The target is a transcriptional regulator of the HxlR family from Bacillota.

Target sequence: MKEKCDQYEVCPMVLVQKMLSGKWKILILWYLNYGVLRFNELQKQLPNVSQKVLSRQLQSMEEDGIIHREVYPTVPPRVEYSLTEVGKKLIPILEMMHGFGAEYLESHR

Starting minibinder: PPYTAEELRRLREEVRGMSMPEQRAVVEDLLEKFGEDYVDRAIEAAGYDPFDMYEGFKAAGTKEQQLKILQALLDALAKAVARGLPQ

Structure prediction before any mutation:
Amino acid sequence: MKEKCDQYEVCPMVLVQKMLSGKWKILILWYLNYGVLRFNELQKQLPNVSQKVLSRQLQSMEEDGIIHREVYPTVPPRVEYSLTEVGKKLIPILEMMHGFGAEYLESHR
Amino acid sequence: PPYTAEELRRLREEVRGMSMPEQRAVVEDLLEKFGEDYVDRAIEAAGYDPFDMYEGFKAAGTKEQQLKILQALLDALAKAVARGLPQ
């Protein structure tokens, strides 16, 4: 474990764990794979998430460069979220995680 | 209410002469005086989304963009006060 990380300033697995840490981050990425979503559309997909929690997790993901936030300061204003090119690289990984979940559910019927 | 509908309509025109920081101070004053819940309900009643409204206002890159959003907010509040939306 330690030796696989020595070639980097930070262990890549520690980085990814931090990047995906958050109750909703994996699901946010999953839903954004289907298209651009507004804040309220994401909130509707995430049961019982508060505006404050969702906003903090989206801000963290934007700072990590995996999602893009676009604000249209028109009337009416609009805030939109989408995957960045970096964020899209996580999608094959999430598909494998979904596949594990599906196999687990089938095995534990 | 902290402002009458007529006072809000007057303020809507007065904000044209304000700087961008002064226009931001107007929003802070409205939130303080009415409370966030009332302002959100007024925005919703006008057919807007409060999250989008606040984020759009903060993201405005020009005085003209900021002013238009502020005037939409003031219009929404003036209508809510005129209708008697409860505190």

All structures and outcomes described here are computed, and none has been measured in an experiment.

## Round 1: Q65W

Binder Q65, in helix 5, only grazes target P73. With Q65W, predicted affinity falls. The variant has no reliable pose, so the cause is unclear, and the starting design remains the parent.

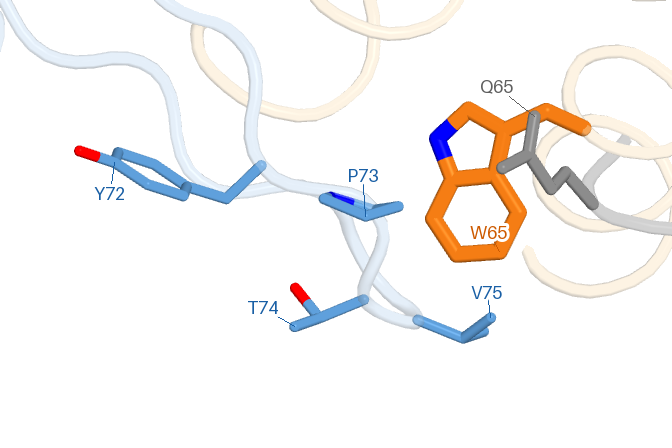
Q65W beside target Y72, P73, T74 and V75, with the old side chain gray, the new one orange and target residues blue. The close-ups each come from a single predicted structure, whose polar contacts are dashed; the description keeps to bonds found in a majority of the models.

## Round 2: E55T/Q65V/I69L

Binder E55, in helix 4, forms a salt bridge with target R69 and touches V79. In helix 5, Q65 brushes target P73, while I69 rests on target P73 and P77. Changing all three is expected to reduce affinity. The binding mode is uncertain, but threonine cannot keep the salt bridge, a plausible cost.

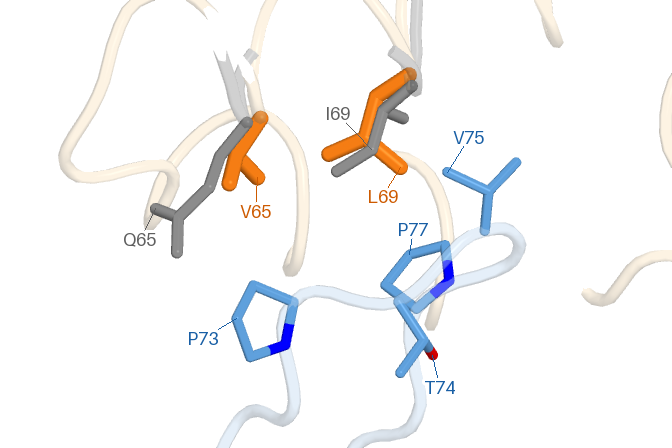
I69L and Q65V near target P73, T74, V75 and P77.

## Round 3: D52S/A59S/I69Q

Binder D52, in helix 4, pairs with target R38, lies against P77 and R78, and hydrogen-bonds to the V79 backbone. Binder A59 touches target V71, and binder I69 meets target P73 and P77. Predicted affinity falls sharply when they become serine, serine and glutamine. No dependable pose emerges, perhaps because a charge and nonpolar surface disappear together.

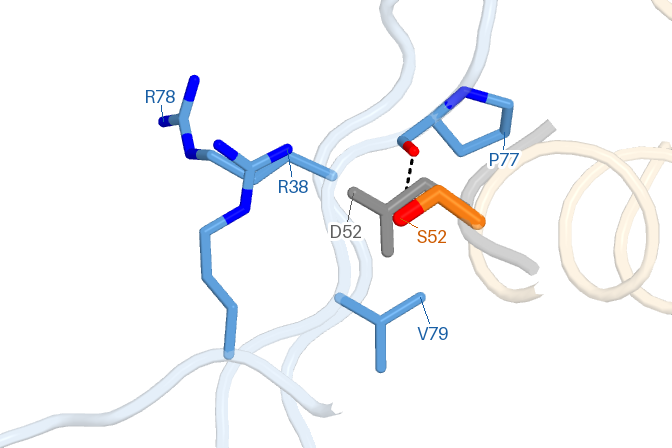
D52S with target R38, P77, R78 and V79.

## Round 4: F51A

The ring of binder F51, in helix 4, sits against target F39, Q51 and V79. Cut back to alanine, the design is far less likely to bind, by the model. Its placement is unresolved, but a methyl group presumably leaves this largely nonpolar patch unfilled.

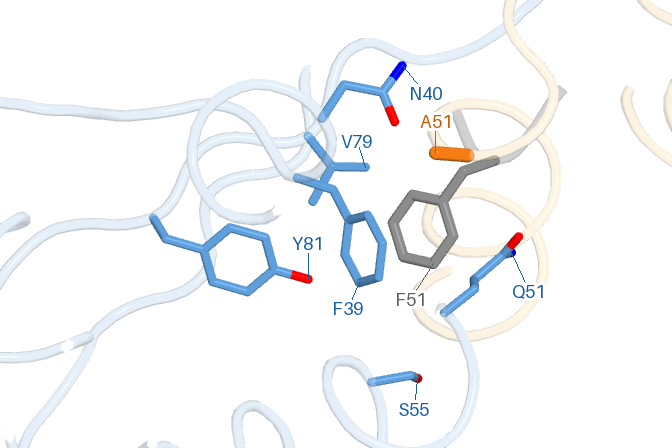
F51A amid target F39, Q51, V79 and Y81.

## Round 5: F51I

Isoleucine now replaces the same binder ring facing target F39, Q51 and V79. Predicted affinity falls, though less than with alanine. There is no trustworthy pose, but the comparison suggests that nonpolar bulk helps and that a branched chain is an incomplete substitute for a flat ring.

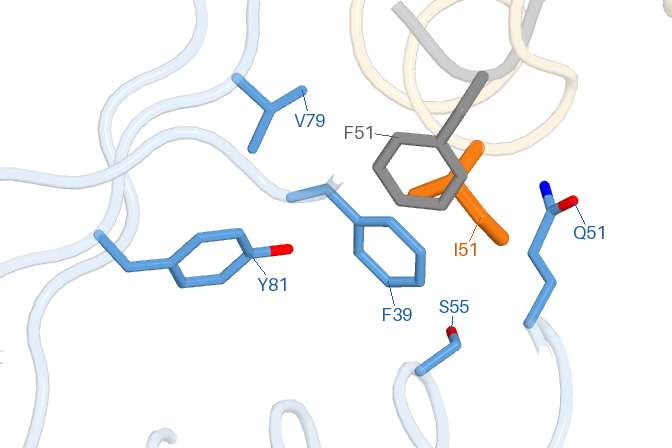
F51I facing target F39, Q51, V79 and Y81.

## Round 6: D49H/F51V/I69Y

Binder D49, in the loop before helix 4, hydrogen-bonds to target N40. It changes together with F51, on the target's F39 patch, and I69, on target P73 and P77. The combination is expected to reduce affinity. The new contacts cannot be assigned; losing the ring may contribute, as in the single changes at position 51.

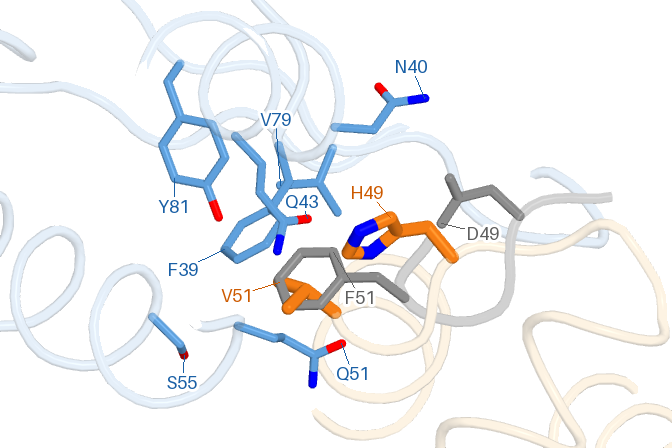
F51V and D49H near target F39, N40, Q51 and V79.

## Round 7: D49E

D49E lengthens the binder's hydrogen-bond partner for target N40 by one methylene and keeps its charge. Predicted affinity rises sharply. E49 retains the hydrogen bond and also lies against N40, while binder D52 gains packing with target V79. The extra reach probably lets the loop and the adjoining helix settle more snugly. This variant becomes the parent.

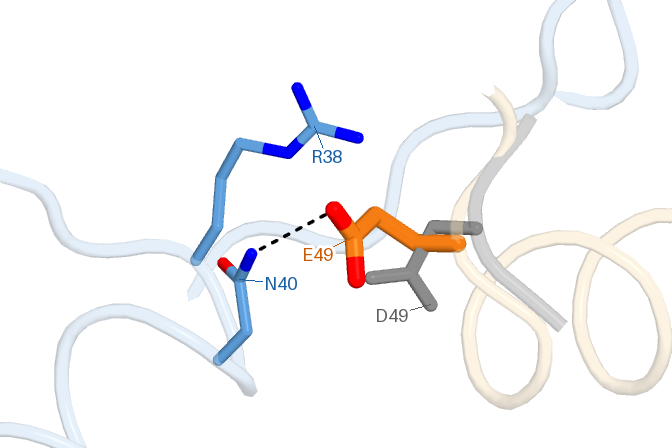
D49E beside target R38 and N40.

## Round 8: A59S/Q65E/I69Y

Binder A59 touches target V71, while binder Q65 and I69 face the target loop that carries P73 and P77. With serine, glutamate and tyrosine in their places, the design is much less likely to bind, by the model. No convincing pose results. Added polarity and the bulk of tyrosine may suit this valine and proline surface poorly.

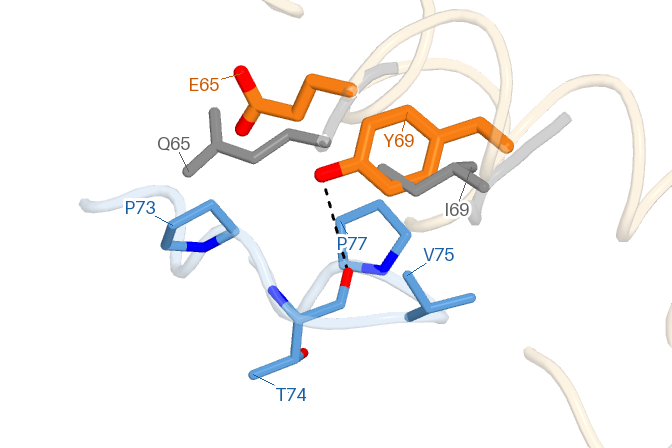
I69Y and Q65E along target P73, T74, V75 and P77.

## Round 9: F51H/Q65W/K68G

Binder F51 covers target F39, Q51 and V79, whereas Q65 and K68 of helix 5 merely skim target P73 and V75, respectively. Together these changes are expected to enhance affinity, and all three are carried forward.

H51 keeps a ring against target F39, and both touches and hydrogen-bonds to target Y81. W65 spreads across target V71, Y72 and P73 and hydrogen-bonds to the T74 backbone. G68 still hardly reaches the target. Binder M53 shifts from target P77 to P76, and binder I69 leaves target P73. Since Q65W alone lowers predicted affinity in round 1, the tryptophan's fit seems to depend on the other changes now present.

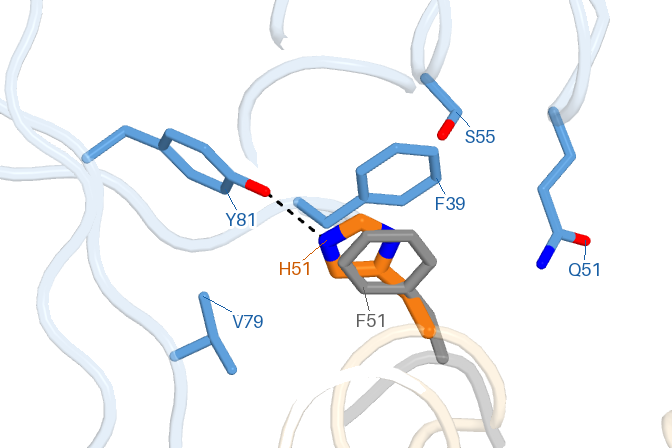
F51H among target F39, Q51, V79 and Y81.

## Round 10: D40Y/E49D/M53F

Binder D40, in helix 3, has marginal contact with target Q51; binder E49 engages target N40, and binder M53 touches target P76. Predicted affinity falls steeply with these changes. Y40 now rests on target Q51 and F53 on target P76 and P77, but D49 scarcely reaches N40. In light of round 7, the shortened acid is the likeliest culprit.

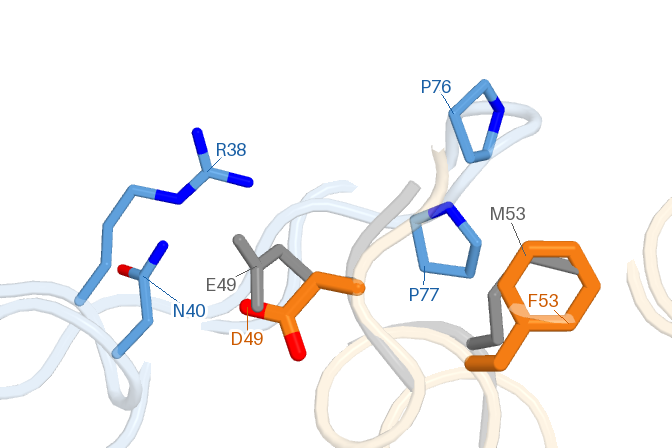
M53F and E49D with target R38, N40, P76 and P77.

## Round 11: D52E/M53K/G68F

In the parent, D52 pairs with target R38 and contacts R78 and V79, M53 lies on target P76, and G68 is at the edge of target V75. The changed design is far less likely to bind, by the model. Its pose is unreliable. A lysine beside the target's prolines, or a large ring in place of glycine, could disturb the fit.

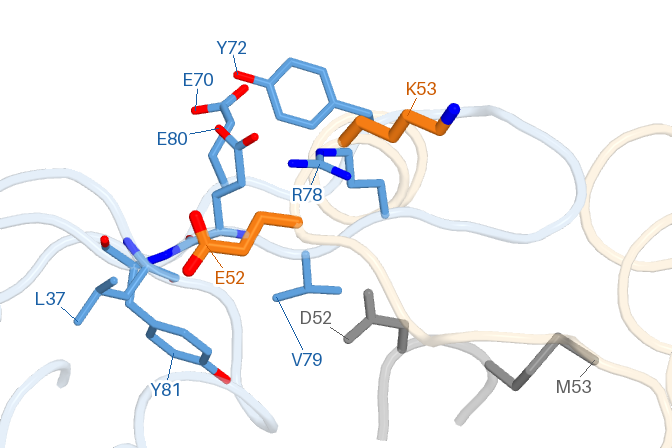
D52E and M53K, laid onto the parent's pose, with target Y72, R78, V79 and Y81.

## Round 12: H51F/D52E/E55Q/W65H

Binder H51 contacts target F39 and Y81, binder D52 and E55 pair with target R38 and R69, and binder W65 spans target V71 to T74. Replacing all four is expected to reduce affinity.

E52 preserves the aspartate's contacts. F51 regains target Q51 and V79 but gives up Y81. Q55 touches target V79 and has only a hydrogen bond to R69, and H65 reaches target P73 alone. Binder M53 and I69 return to their starting contacts. The lost polar interactions and the smaller ring at 65 probably outweigh the recovered packing.

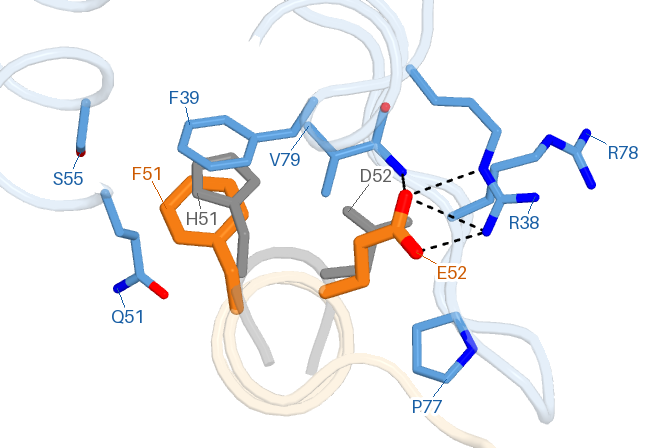
D52E and H51F near target R38, F39, Q51 and V79.

## Round 13: E49D/D52A/M53S/E55D

Each change shortens a binder side chain, at positions that contact target N40, R38, P76 and R69, respectively. A large fall in predicted affinity follows. The complex is poorly defined, which is consistent with removing the charge at 52 while pulling the other acids back from their partners.

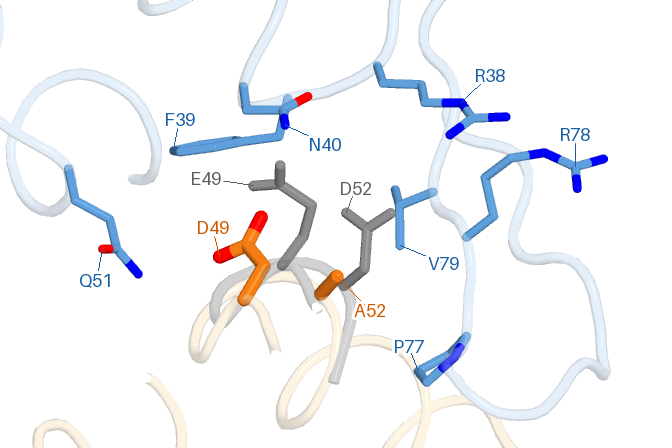
D52A and E49D with target R38, N40, R78 and V79.

## Round 14: E36M/E49A/I69E

Binder E36, in helix 3, forms a salt bridge with target K52; binder E49 bonds to target N40, and binder I69 touches target P77. This set is expected to reduce affinity greatly. No pose is credible, but the chemistry suggests a mismatch: polar partners become nonpolar, and a charge replaces a hydrophobic contact.

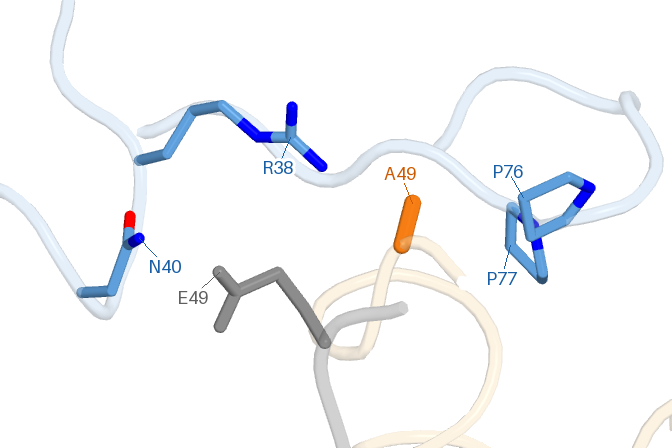
E49A, superimposed on the parent's pose, near target R38, N40, P76 and P77.

## Round 15: E36R/D52N/E55Q/G68Q

Binder E36, D52 and E55 form salt bridges with target K52, R38 and R69, while binder G68 just skirts target V75. Predicted affinity falls heavily. The model settles on no clear arrangement. Reversing one acid and neutralizing two probably spoils the charge match with this basic surface.

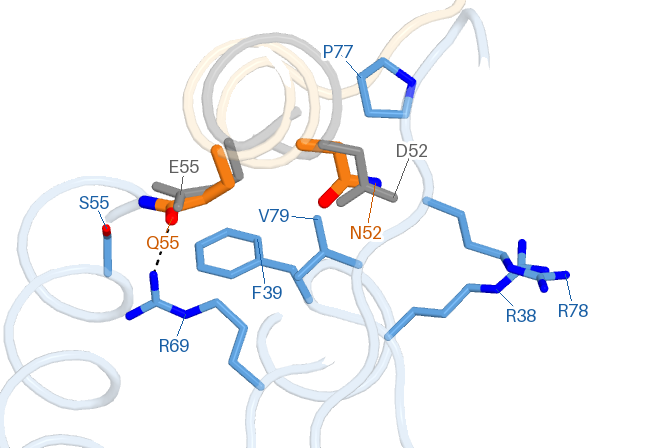
D52N and E55Q with target R38, R69, R78 and V79.

## Round 16: I43F/A59E/K63R/I69L

Binder I43, in helix 3, and K63, in helix 5, make no lasting target contact. Binder A59 touches target V71, and binder I69 touches target P77. With these changes the design is more likely to bind, by the model, and becomes the parent.

E59 keeps the V71 contact and adds a salt bridge to target R69. L69 stays on P77, and F43 and R63 remain without a stable target partner. Binder M53 gains target P77 and binder E55 gains target V79, although D52 loses its R78 packing and its bond to the V79 backbone. The new salt bridge is an attractive explanation, but no variant isolates it.

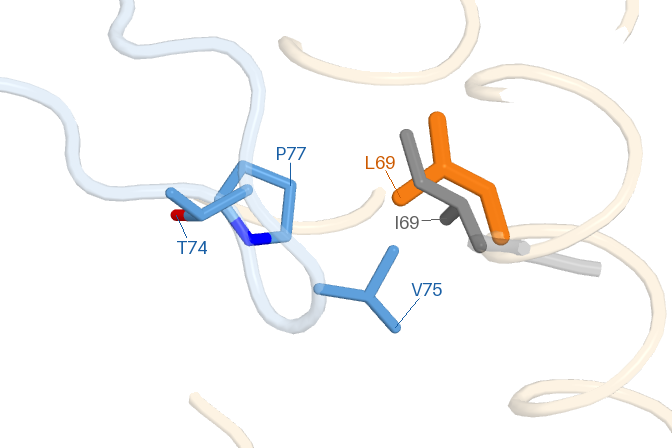
I69L beside target T74, V75 and P77.

## Round 17: D40G/D52Q/E59D

Binder D40 lightly touches target Q51, binder D52 engages target R38 and V79, and binder E59 engages target R69 and V71. Predicted affinity falls a long way, and the parent is kept. The contacts are uncertain, but glutamine lacks the charge to pair with R38, aspartate may fall short of R69, and glycine may loosen helix 3.

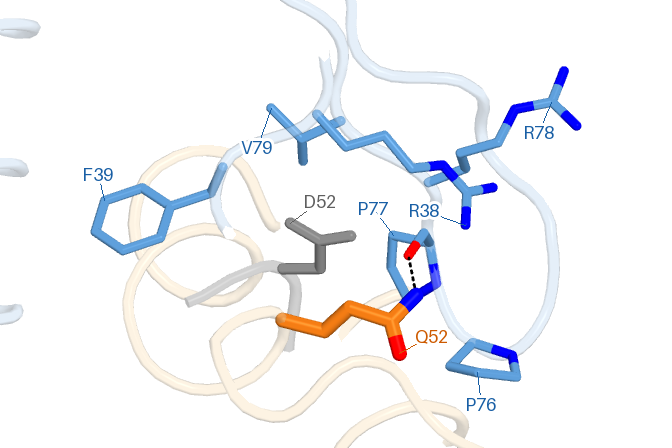
D52Q near target R38, P77, R78 and V79.

## The resulting design

The best design is that of round 16, I43F/D49E/F51H/A59E/K63R/Q65W/K68G/I69L relative to the start. Its predicted affinity is far higher, and its interface is modelled with confidence.

Final sequence: PPYTAEELRRLREEVRGMSMPEQRAVVEDLLEKFGEDYVDRAFEAAGYEPHDMYEGFKEAGTREWQLGLLQALLDALAKAVARGLPQ

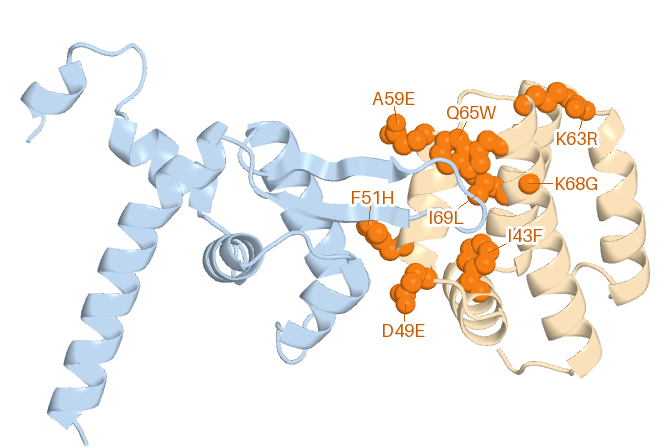
The final complex, with the target pale blue, the binder pale orange and side chains that differ from the start as orange spheres.

The predictions favor acids with enough reach along helix 4 and the preceding loop: binder E49 for target N40, D52 for target R38, and E55 and E59 for target R69. Glutamate at 49 is the only gain shown by a single change. Position 51 prefers a flat ring against target F39, and histidine there also reaches target Y81.

The target's proline-rich loop is best matched by aromatic and nonpolar side chains: binder Y48 and M53 on target P76, M53 and L69 on target P77, and W65 on target P73 and nearby V71. That tryptophan is favored only in combination with other changes.

The predictions argue against small or branched residues at binder position 51 and against shortening E49. Less directly, since the evidence comes from combined changes, they also disfavor neutralizing D52 or E55 and placing polar side chains at binder positions 53 or 69.